The target is a phosphoesterase from Lacticaseibacillus.

Target sequence: MKILAVSDTHGDREILTALLKQQPHLDGYFYAGDSELAADDGLFQQYEAVEGNMDYDPNFPMQITTTIQGVTVFMAHGHRFGVNFGLDKLIAAGEGVHADLIIFGHTHQLGVEEHAGIVILNPGSISQPRGQFANLGGTYATVEFTADNVHVDFLKRDGAIVPELSRDFSRKHD

Starting minibinder sequence: QFYEPNMSEEDMDTLDAVYWEFQDQYFAKNPGKEFNFFKNKGLMYQFKKYLRVWAKENGLDPKILKEMLKYLDRYSQ

Here is the predicted structure of the unmutated complex.
Amino acid sequence: MKILAVSDTHGDREILTALLKQQPHLDGYFYAGDSELAADDGLFQQYEAVEGNMDYDPNFPMQITTTIQGVTVFMAHGHRFGVNFGLDKLIAAGEGVHADLIIFGHTHQLGVEEHAGIVILNPGSISQPRGQFANLGGTYATVEFTADNVHVDFLKRDGAIVPELSRDFSRKHD
Amino acid sequence: QFYEPNMSEEDMDTLDAVYWEFQDQYFAKNPGKEFNFFKNKGLMYQFKKYLRVWAKENGLDPKILKEMLKYLDRYSQ
Repeated sequence: MKILAVSDTHGDREILTALLKQQPHLDGYFYAGDSELAADDGLFQQYEAVEGNMDYDPNFPMQITTTIQGVTVFMAHGHRFGVNFGLDKLIAAGEGVHADLIIFGHTHQLGVEEHAGIVILNPGSISQPRGQFANLGGTYATVEFTADNVHVDFLKRDGAIVPELSRDFSRKHD
Repeated sequence: QFYEPNMSEEDMDTLDAVYWEFQDQYFAKNPGKEFNFFKNKGLMYQFKKYLRVWAKENGLDPKILKEMLKYLDRYSQ
């Protein structure tokens, strides 16, 4: 099972179309907020999307929980969980729905970590990256779940993998 | 479940905007460096100082400033 995570385009609609061409036929496409698009935009037939703090359309859900091939994904933009200041509230929410993967955005800083068998991913901003890796020029992520492993890649806007950022996590399936 | 009971969404958006202002100044002085409140405990104290100055310069309601500082205290311990 393989999914794409992207966030914080801030009106850059064209990159979302391009990513569908770069990464076709995935099991899910997740958008972690701040598109500044209408919730009924045709792109959101392809992307599962949440409301970010810069979004004006109230019809975006604040968070989603979905299960794909036995993998539970929890996604929120993160602004309501204080993710600039810590991940504790976001992680607690994901634990509450038994998430295998937590996706968030808002900080524009890419990162991935693991907590108690949960992978917590920020794909970064594809349009306005911030922080340590801002010089990459924007990123998104792919996550592949197998029986025993979670593989995470970060990719540039052109689809090139950044190999030094790739991570593998063991799945706990006892 | 939610933000602090005494802070609106607008208050939280303001706090985030001030945080981004502070963080931009950090990255201007420390390009390519990590910004992490957990790994650098001094950063949270520096941010609280910045927020107090910002609040005075921008006329933020002192009651709202007090709630913002209470909110941040949950992450500085």

All structures and binding outcomes here are computational estimates, and none has been measured.

Step 1 is Y71Q, and predicted binding holds at the level of the starting design, our baseline. In the binder's third helix, Tyr71 rests against target Phe85, whereas glutamine gives up that contact and only grazes target Lys89. The ring seems dispensable, perhaps because several other binder side chains also surround Phe85. A tie leaves the baseline unchanged, so the replacement is not kept.

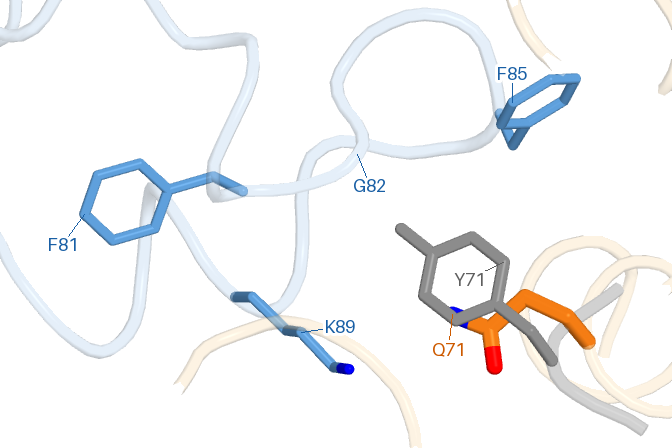
Y71Q, with the old side chain in gray, the new one in orange, and target Phe81, Gly82, Phe85 and Lys89 in blue. Dashes in these pictures mark polar contacts in a single prediction; the text counts only contacts that most of the models share.

For D13E, step 2, the binding outlook is likely neutral. Asp13, in the binder's first helix, has no consistent partner on the target in this model. Glutamate keeps the charge and reaches one methylene farther, but finds no partner either.

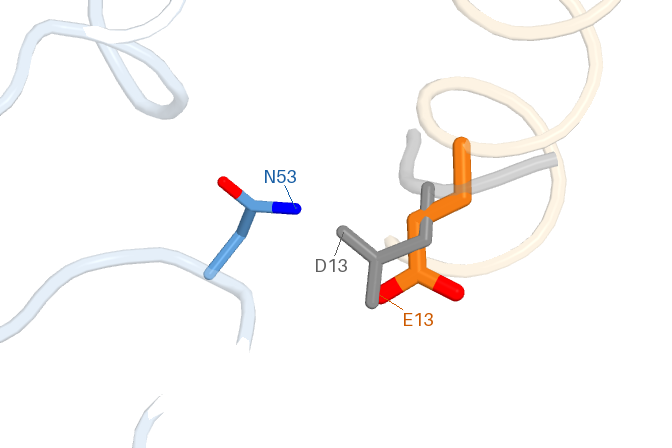
D13E, shown with target Asn53.

Step 3 sets M12F against the baseline, and computed binding is indistinguishable. Met12 of the binder's first helix brushes target Gly82 and Phe85. Phenylalanine offers a broader, stiffer hydrophobic surface, yet it settles against nothing on the target.

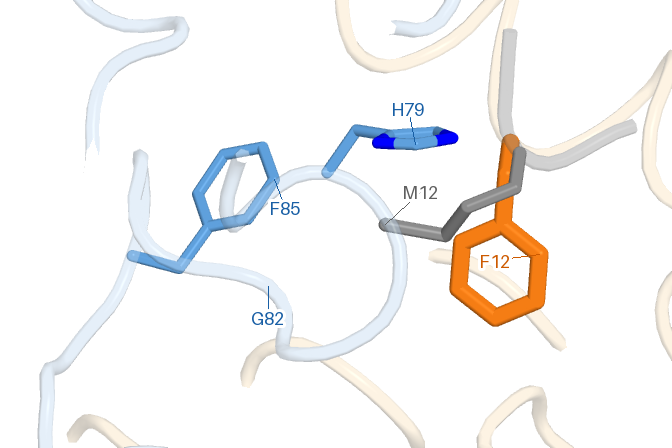
M12F, shown with target His79, Gly82 and Phe85.

Carrying Y3S in step 4, the binder is expected to bind no differently from the baseline. Tyr3 lies in a loop near the binder's N terminus and only skims target Arg80. Serine loses that touch, which apparently counts for little.

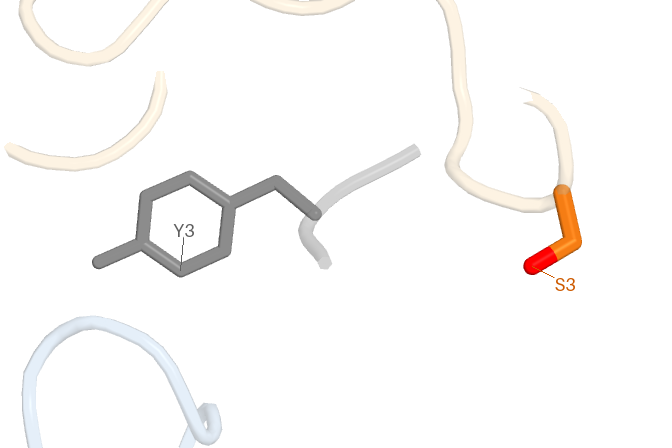
Y3S, with the old binder laid onto the new pose and no target residue close enough to draw.

Step 5 is K33Q, and modelled binding holds. Lysine and glutamine at this binder loop position both make only glancing contact with target Gln132, so the charge seems unimportant. Elsewhere, binder Gln23 gains a hydrogen bond to target Gln109, without evident benefit.

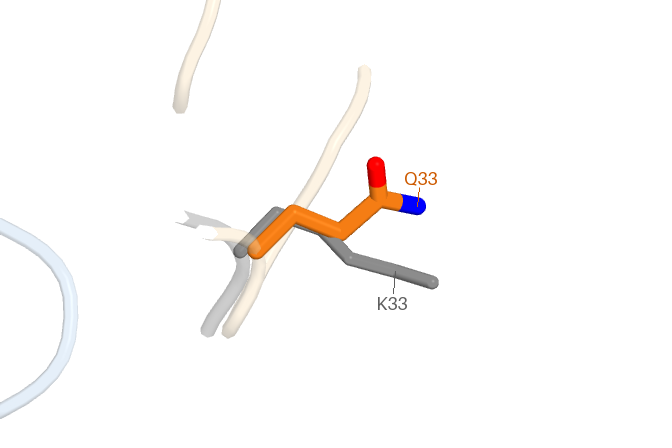
K33Q, with no target residue near enough to be drawn.

The predicted effect of G32N, step 6, is neutral. Gly32, in the same binder loop, lightly touches target Gln132, and asparagine extends that light touch to target Asn135. Binder Trp20 also comes to lie against target Thr107. The loop evidently has room for a side chain here, but the amide finds no firm hold.

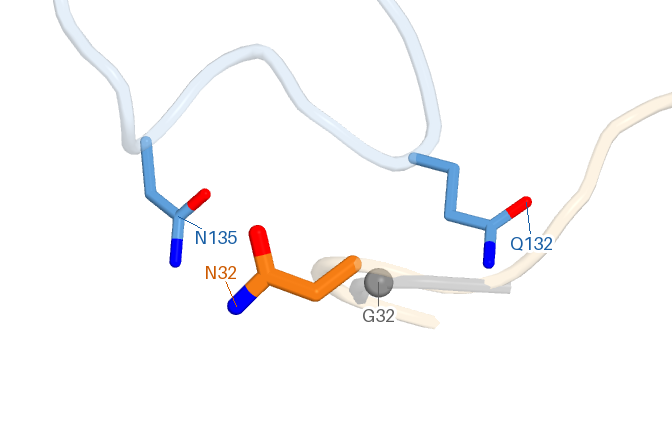
G32N, shown with target Gln132 and Asn135.

In step 7, D16T is compared with the baseline, and the prediction does not separate them. Asp16 in the binder's first helix hydrogen bonds to target Asn84 and His106, which threonine hardly reaches. Binder Phe47 also leaves target Phe85. New hydrogen bonds may compensate: binder Tyr19 to the backbone of target Asn84, binder Trp20 to that same residue, and binder Gln23 to target Gln109.

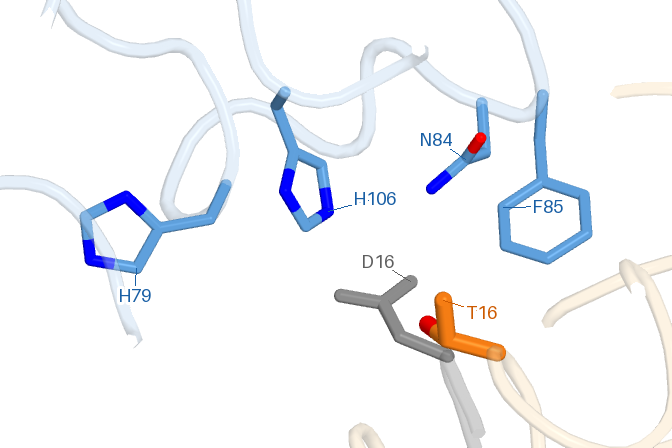
D16T, shown with target His79, Asn84, Phe85 and His106.

With M12V in step 8, the binder is predicted to bind much as before. The short, branched valine trades methionine's faint contacts with target Gly82 and Phe85 for an equally faint one with target His79. Binder Tyr19 and Tyr75 gain hydrogen bonds to the target backbone at Asn84 and Phe81, respectively. Together with M12F, this suggests that position 12 accepts quite different hydrophobic shapes.

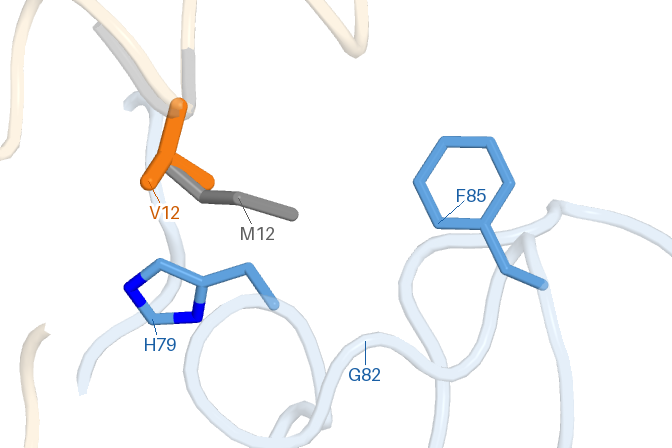
M12V, shown with target His79, Gly82 and Phe85.

Step 9 brings E34A, and computed binding stays level. Glu34, in a binder loop, just reaches target Gln132, while alanine sits more snugly against it. Removing the charge and adding so small a contact seems insufficient to matter.

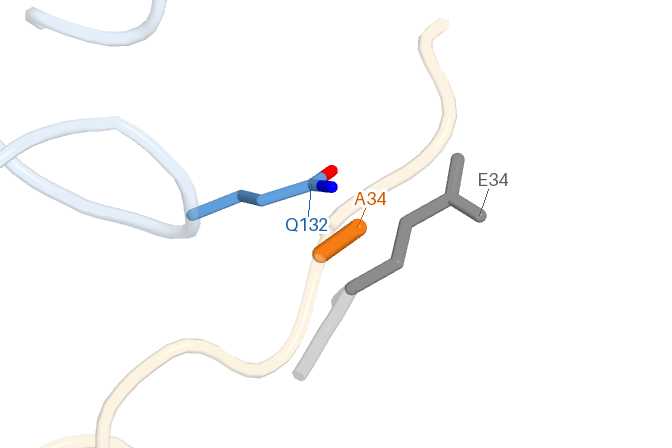
E34A, shown with target Gln132.

For V53A, step 10, the outlook is again likely neutral. Neither valine nor alanine at this position in the binder's second helix engages the target. A salt bridge appears between binder Glu4 and target Lys89, though the contacts offer no direct link to the replacement.

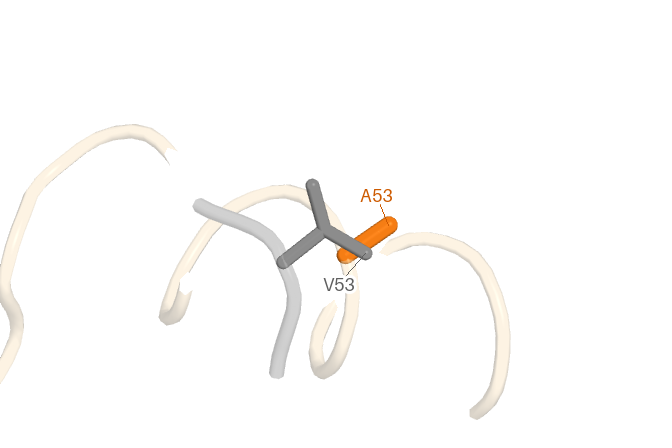
V53A, with no target residue within drawing range.

Step 11 weighs D11E against the baseline, and predicted binding is about equal. Position 11 is in the binder's first helix, but neither acid makes a lasting target contact, so the extra length presumably has nothing to act on.

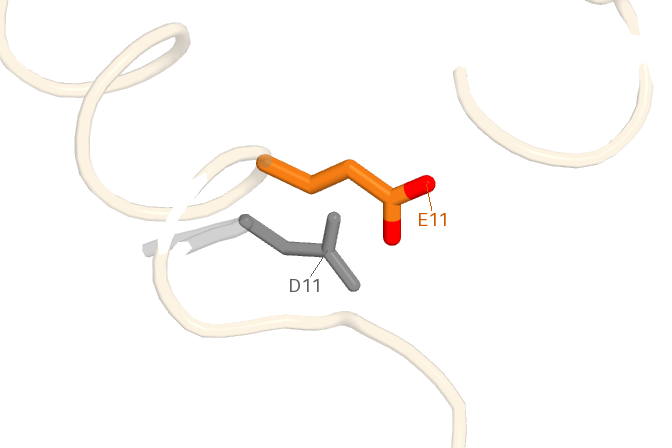
D11E, with no target residue close enough to show.

Carrying L60M in step 12, the binder is expected to match the baseline. One hydrophobic side chain replaces another in a binder loop, and neither maintains contact with the target, which fits the lack of effect.

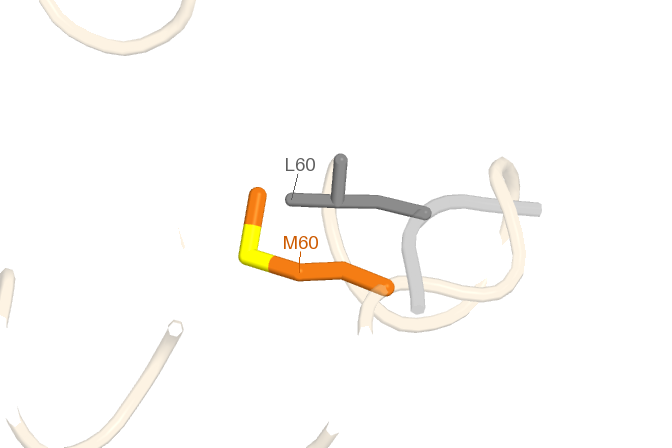
L60M, with no target residue near enough to appear.

Step 13 is F27Y, and modelled binding holds. Phe27 in the binder's first helix lies against target Gly131, where the absence of a side chain lets a ring approach the backbone. Tyrosine preserves this packing and adds a hydrogen bond to target Gln109. That bond may merely repay the cost of taking the polar groups out of water.

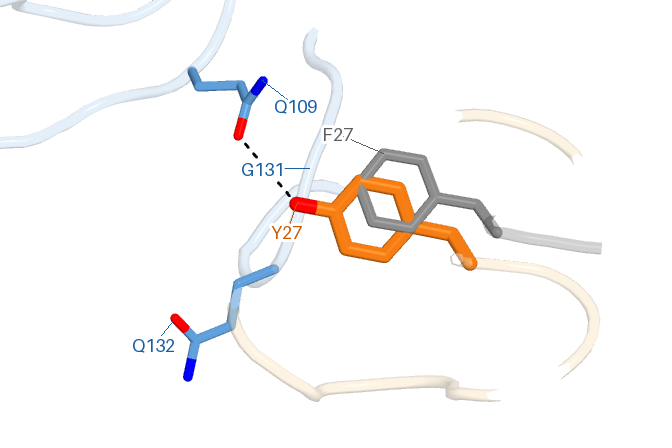
F27Y, shown with target Gln109, Gly131 and Gln132.

The prediction for Y71I, step 14, is neutral. Isoleucine loses the tyrosine's contact with target Phe85 and makes no steady one of its own. Meanwhile binder Tyr19 and Tyr75 hydrogen bond to the target backbone at Asn84 and Phe81, and binder Gln23 to target Gln109. Since glutamine is also tolerated, position 71 appears not to need an aromatic residue. The baseline is still the starting design.

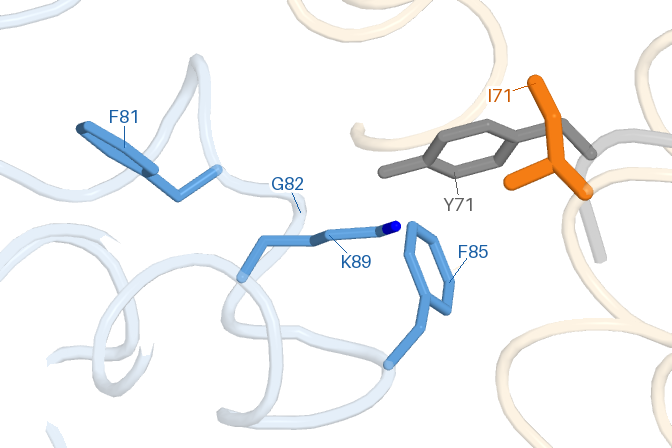
Y71I, shown with target Phe81, Gly82, Phe85 and Lys89.

Step 15 sets Y19L against the baseline, and its predicted binding is far superior. From the binder's first helix, leucine packs against target Asn84 and Phe85, just as tyrosine does, so the visible differences lie elsewhere. Binder Phe27 now meets target Arg130, binder Lys33 forms a backbone-to-backbone hydrogen bond with target Gln132, and the backbone of binder Phe35 bonds to target Gln109. Binder Phe47 loses its contact with target Phe85. My inference is that the smaller leucine preserves the hydrophobic contact while letting the helix and the following loop seat better on the target. Y19L is carried forward as the new baseline.

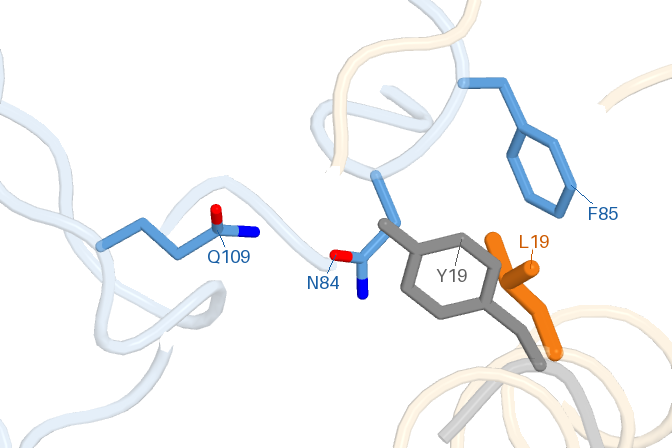
Y19L, shown with target Asn84, Phe85 and Gln109.

With F38Q added in step 16, the design is predicted to be a stronger binder than the Y19L baseline. Phe38, in a binder loop, leans on target Gly86, while glutamine instead hydrogen bonds to the backbone of target Phe85. An amide can satisfy a polar main-chain group that a phenyl ring can only cover, which plausibly explains the gain. The baseline becomes Y19L+F38Q.

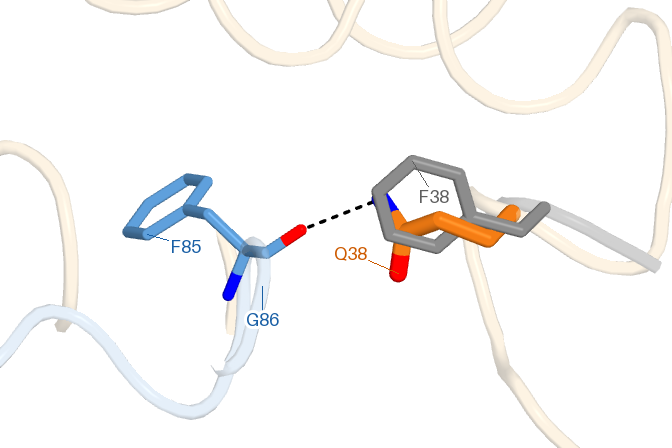
F38Q, shown with target Phe85 and Gly86.

Step 17 is Q23F, and computed binding worsens sharply. Gln23 in the binder's first helix hydrogen bonds to target Arg130. Phenylalanine cannot make that bond and lies against target Asn84 instead, and the backbone hydrogen bond between binder Trp20 and Arg130 disappears too. Binder Phe2 picks up target Phe81, but binder Arg74 comes close to the like charge of target Lys89. The new packing probably cannot make up for the disrupted bonds around Arg130, and Gln23 stays.

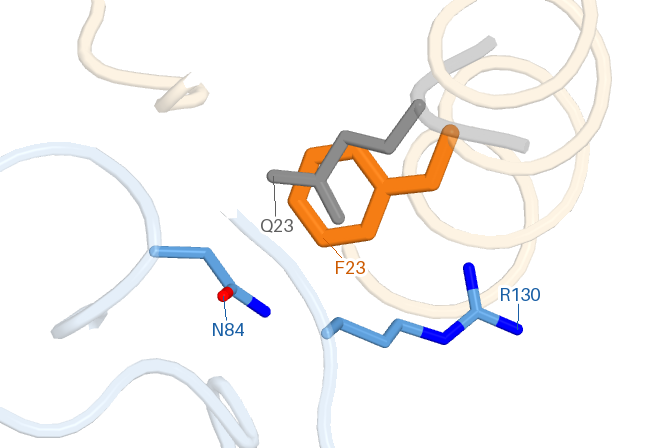
Q23F, shown with target Asn84 and Arg130.

For D13E on the Y19L+F38Q baseline, step 18, the predicted effect on binding is negative. Binder Asp13 now forms a salt bridge with target Arg80, which glutamate fails to keep. Packing is also lost between binder Glu9, Asp16 and Phe27 and target Arg80, His106 and Arg130, respectively. New contacts from binder Trp20 to target Asn84 and Thr107, and from binder Gln23 to target Gln109, apparently fall short of compensating. The same replacement is neutral in step 2, presumably because Asp13 has no bridge to lose there. The baseline keeps aspartate.

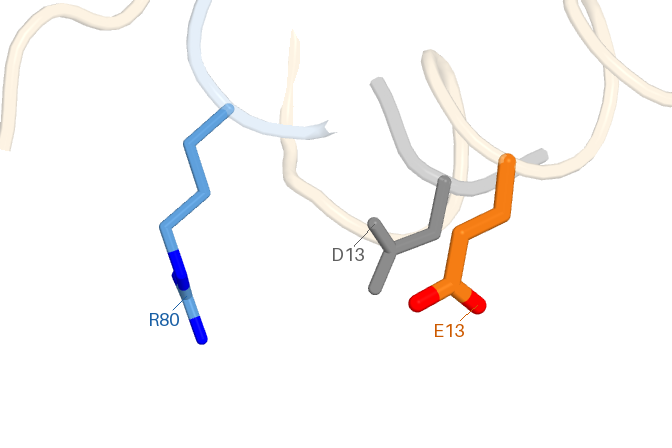
D13E, shown with target Arg80.

The best design overall is Y19L+F38Q, with a confidently modelled interface and predicted binding far better than that of the start.

Final sequence: QFYEPNMSEEDMDTLDAVLWEFQDQYFAKNPGKEFNFQKNKGLMYQFKKYLRVWAKENGLDPKILKEMLKYLDRYSQ

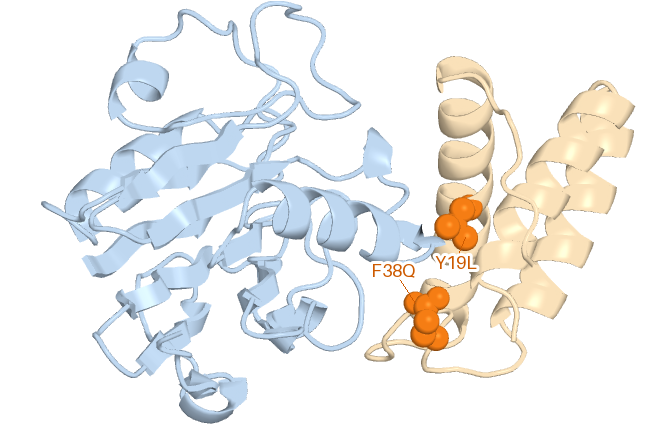
The whole final complex, with the target in pale blue, the binder in pale orange, and the side chains changed by Y19L+F38Q as orange spheres.

The predictions favor a binder that wraps target Phe85 in hydrophobic side chains, here Met12, Leu15, Leu19, Phe37, Tyr71, Leu72 and Tyr75. Fit seems to matter more than bulk: leucine does far better than tyrosine at binder position 19, while positions 12 and 71 tolerate varied replacements in the starting design. At the edge of this patch, binder position 38 does better with a glutamine that bonds to the target backbone than with a phenyl ring.

Around target Arg130, the favored arrangement combines packing from binder Trp20 and Phe27, a hydrogen bond from Gln23 and a salt bridge from Asp24, with the binder's loop backbone bonded to target Gln109 and Gln132. Binder Asp16 bonds to target Asn84 and His106, although threonine is tolerated there in the starting design. Complementary charges complete the interface, with binder Glu9 and Asp13 facing target Arg80, binder Glu4 facing target Lys89, and binder Arg74 facing target Asp88, though of these only position 13 is varied.

The predictions argue against phenylalanine in place of binder Gln23, and against lengthening binder Asp13 once it pairs with target Arg80. They give little reason to alter residues that scarcely meet the target, or to expect a gain from every added hydrogen bond.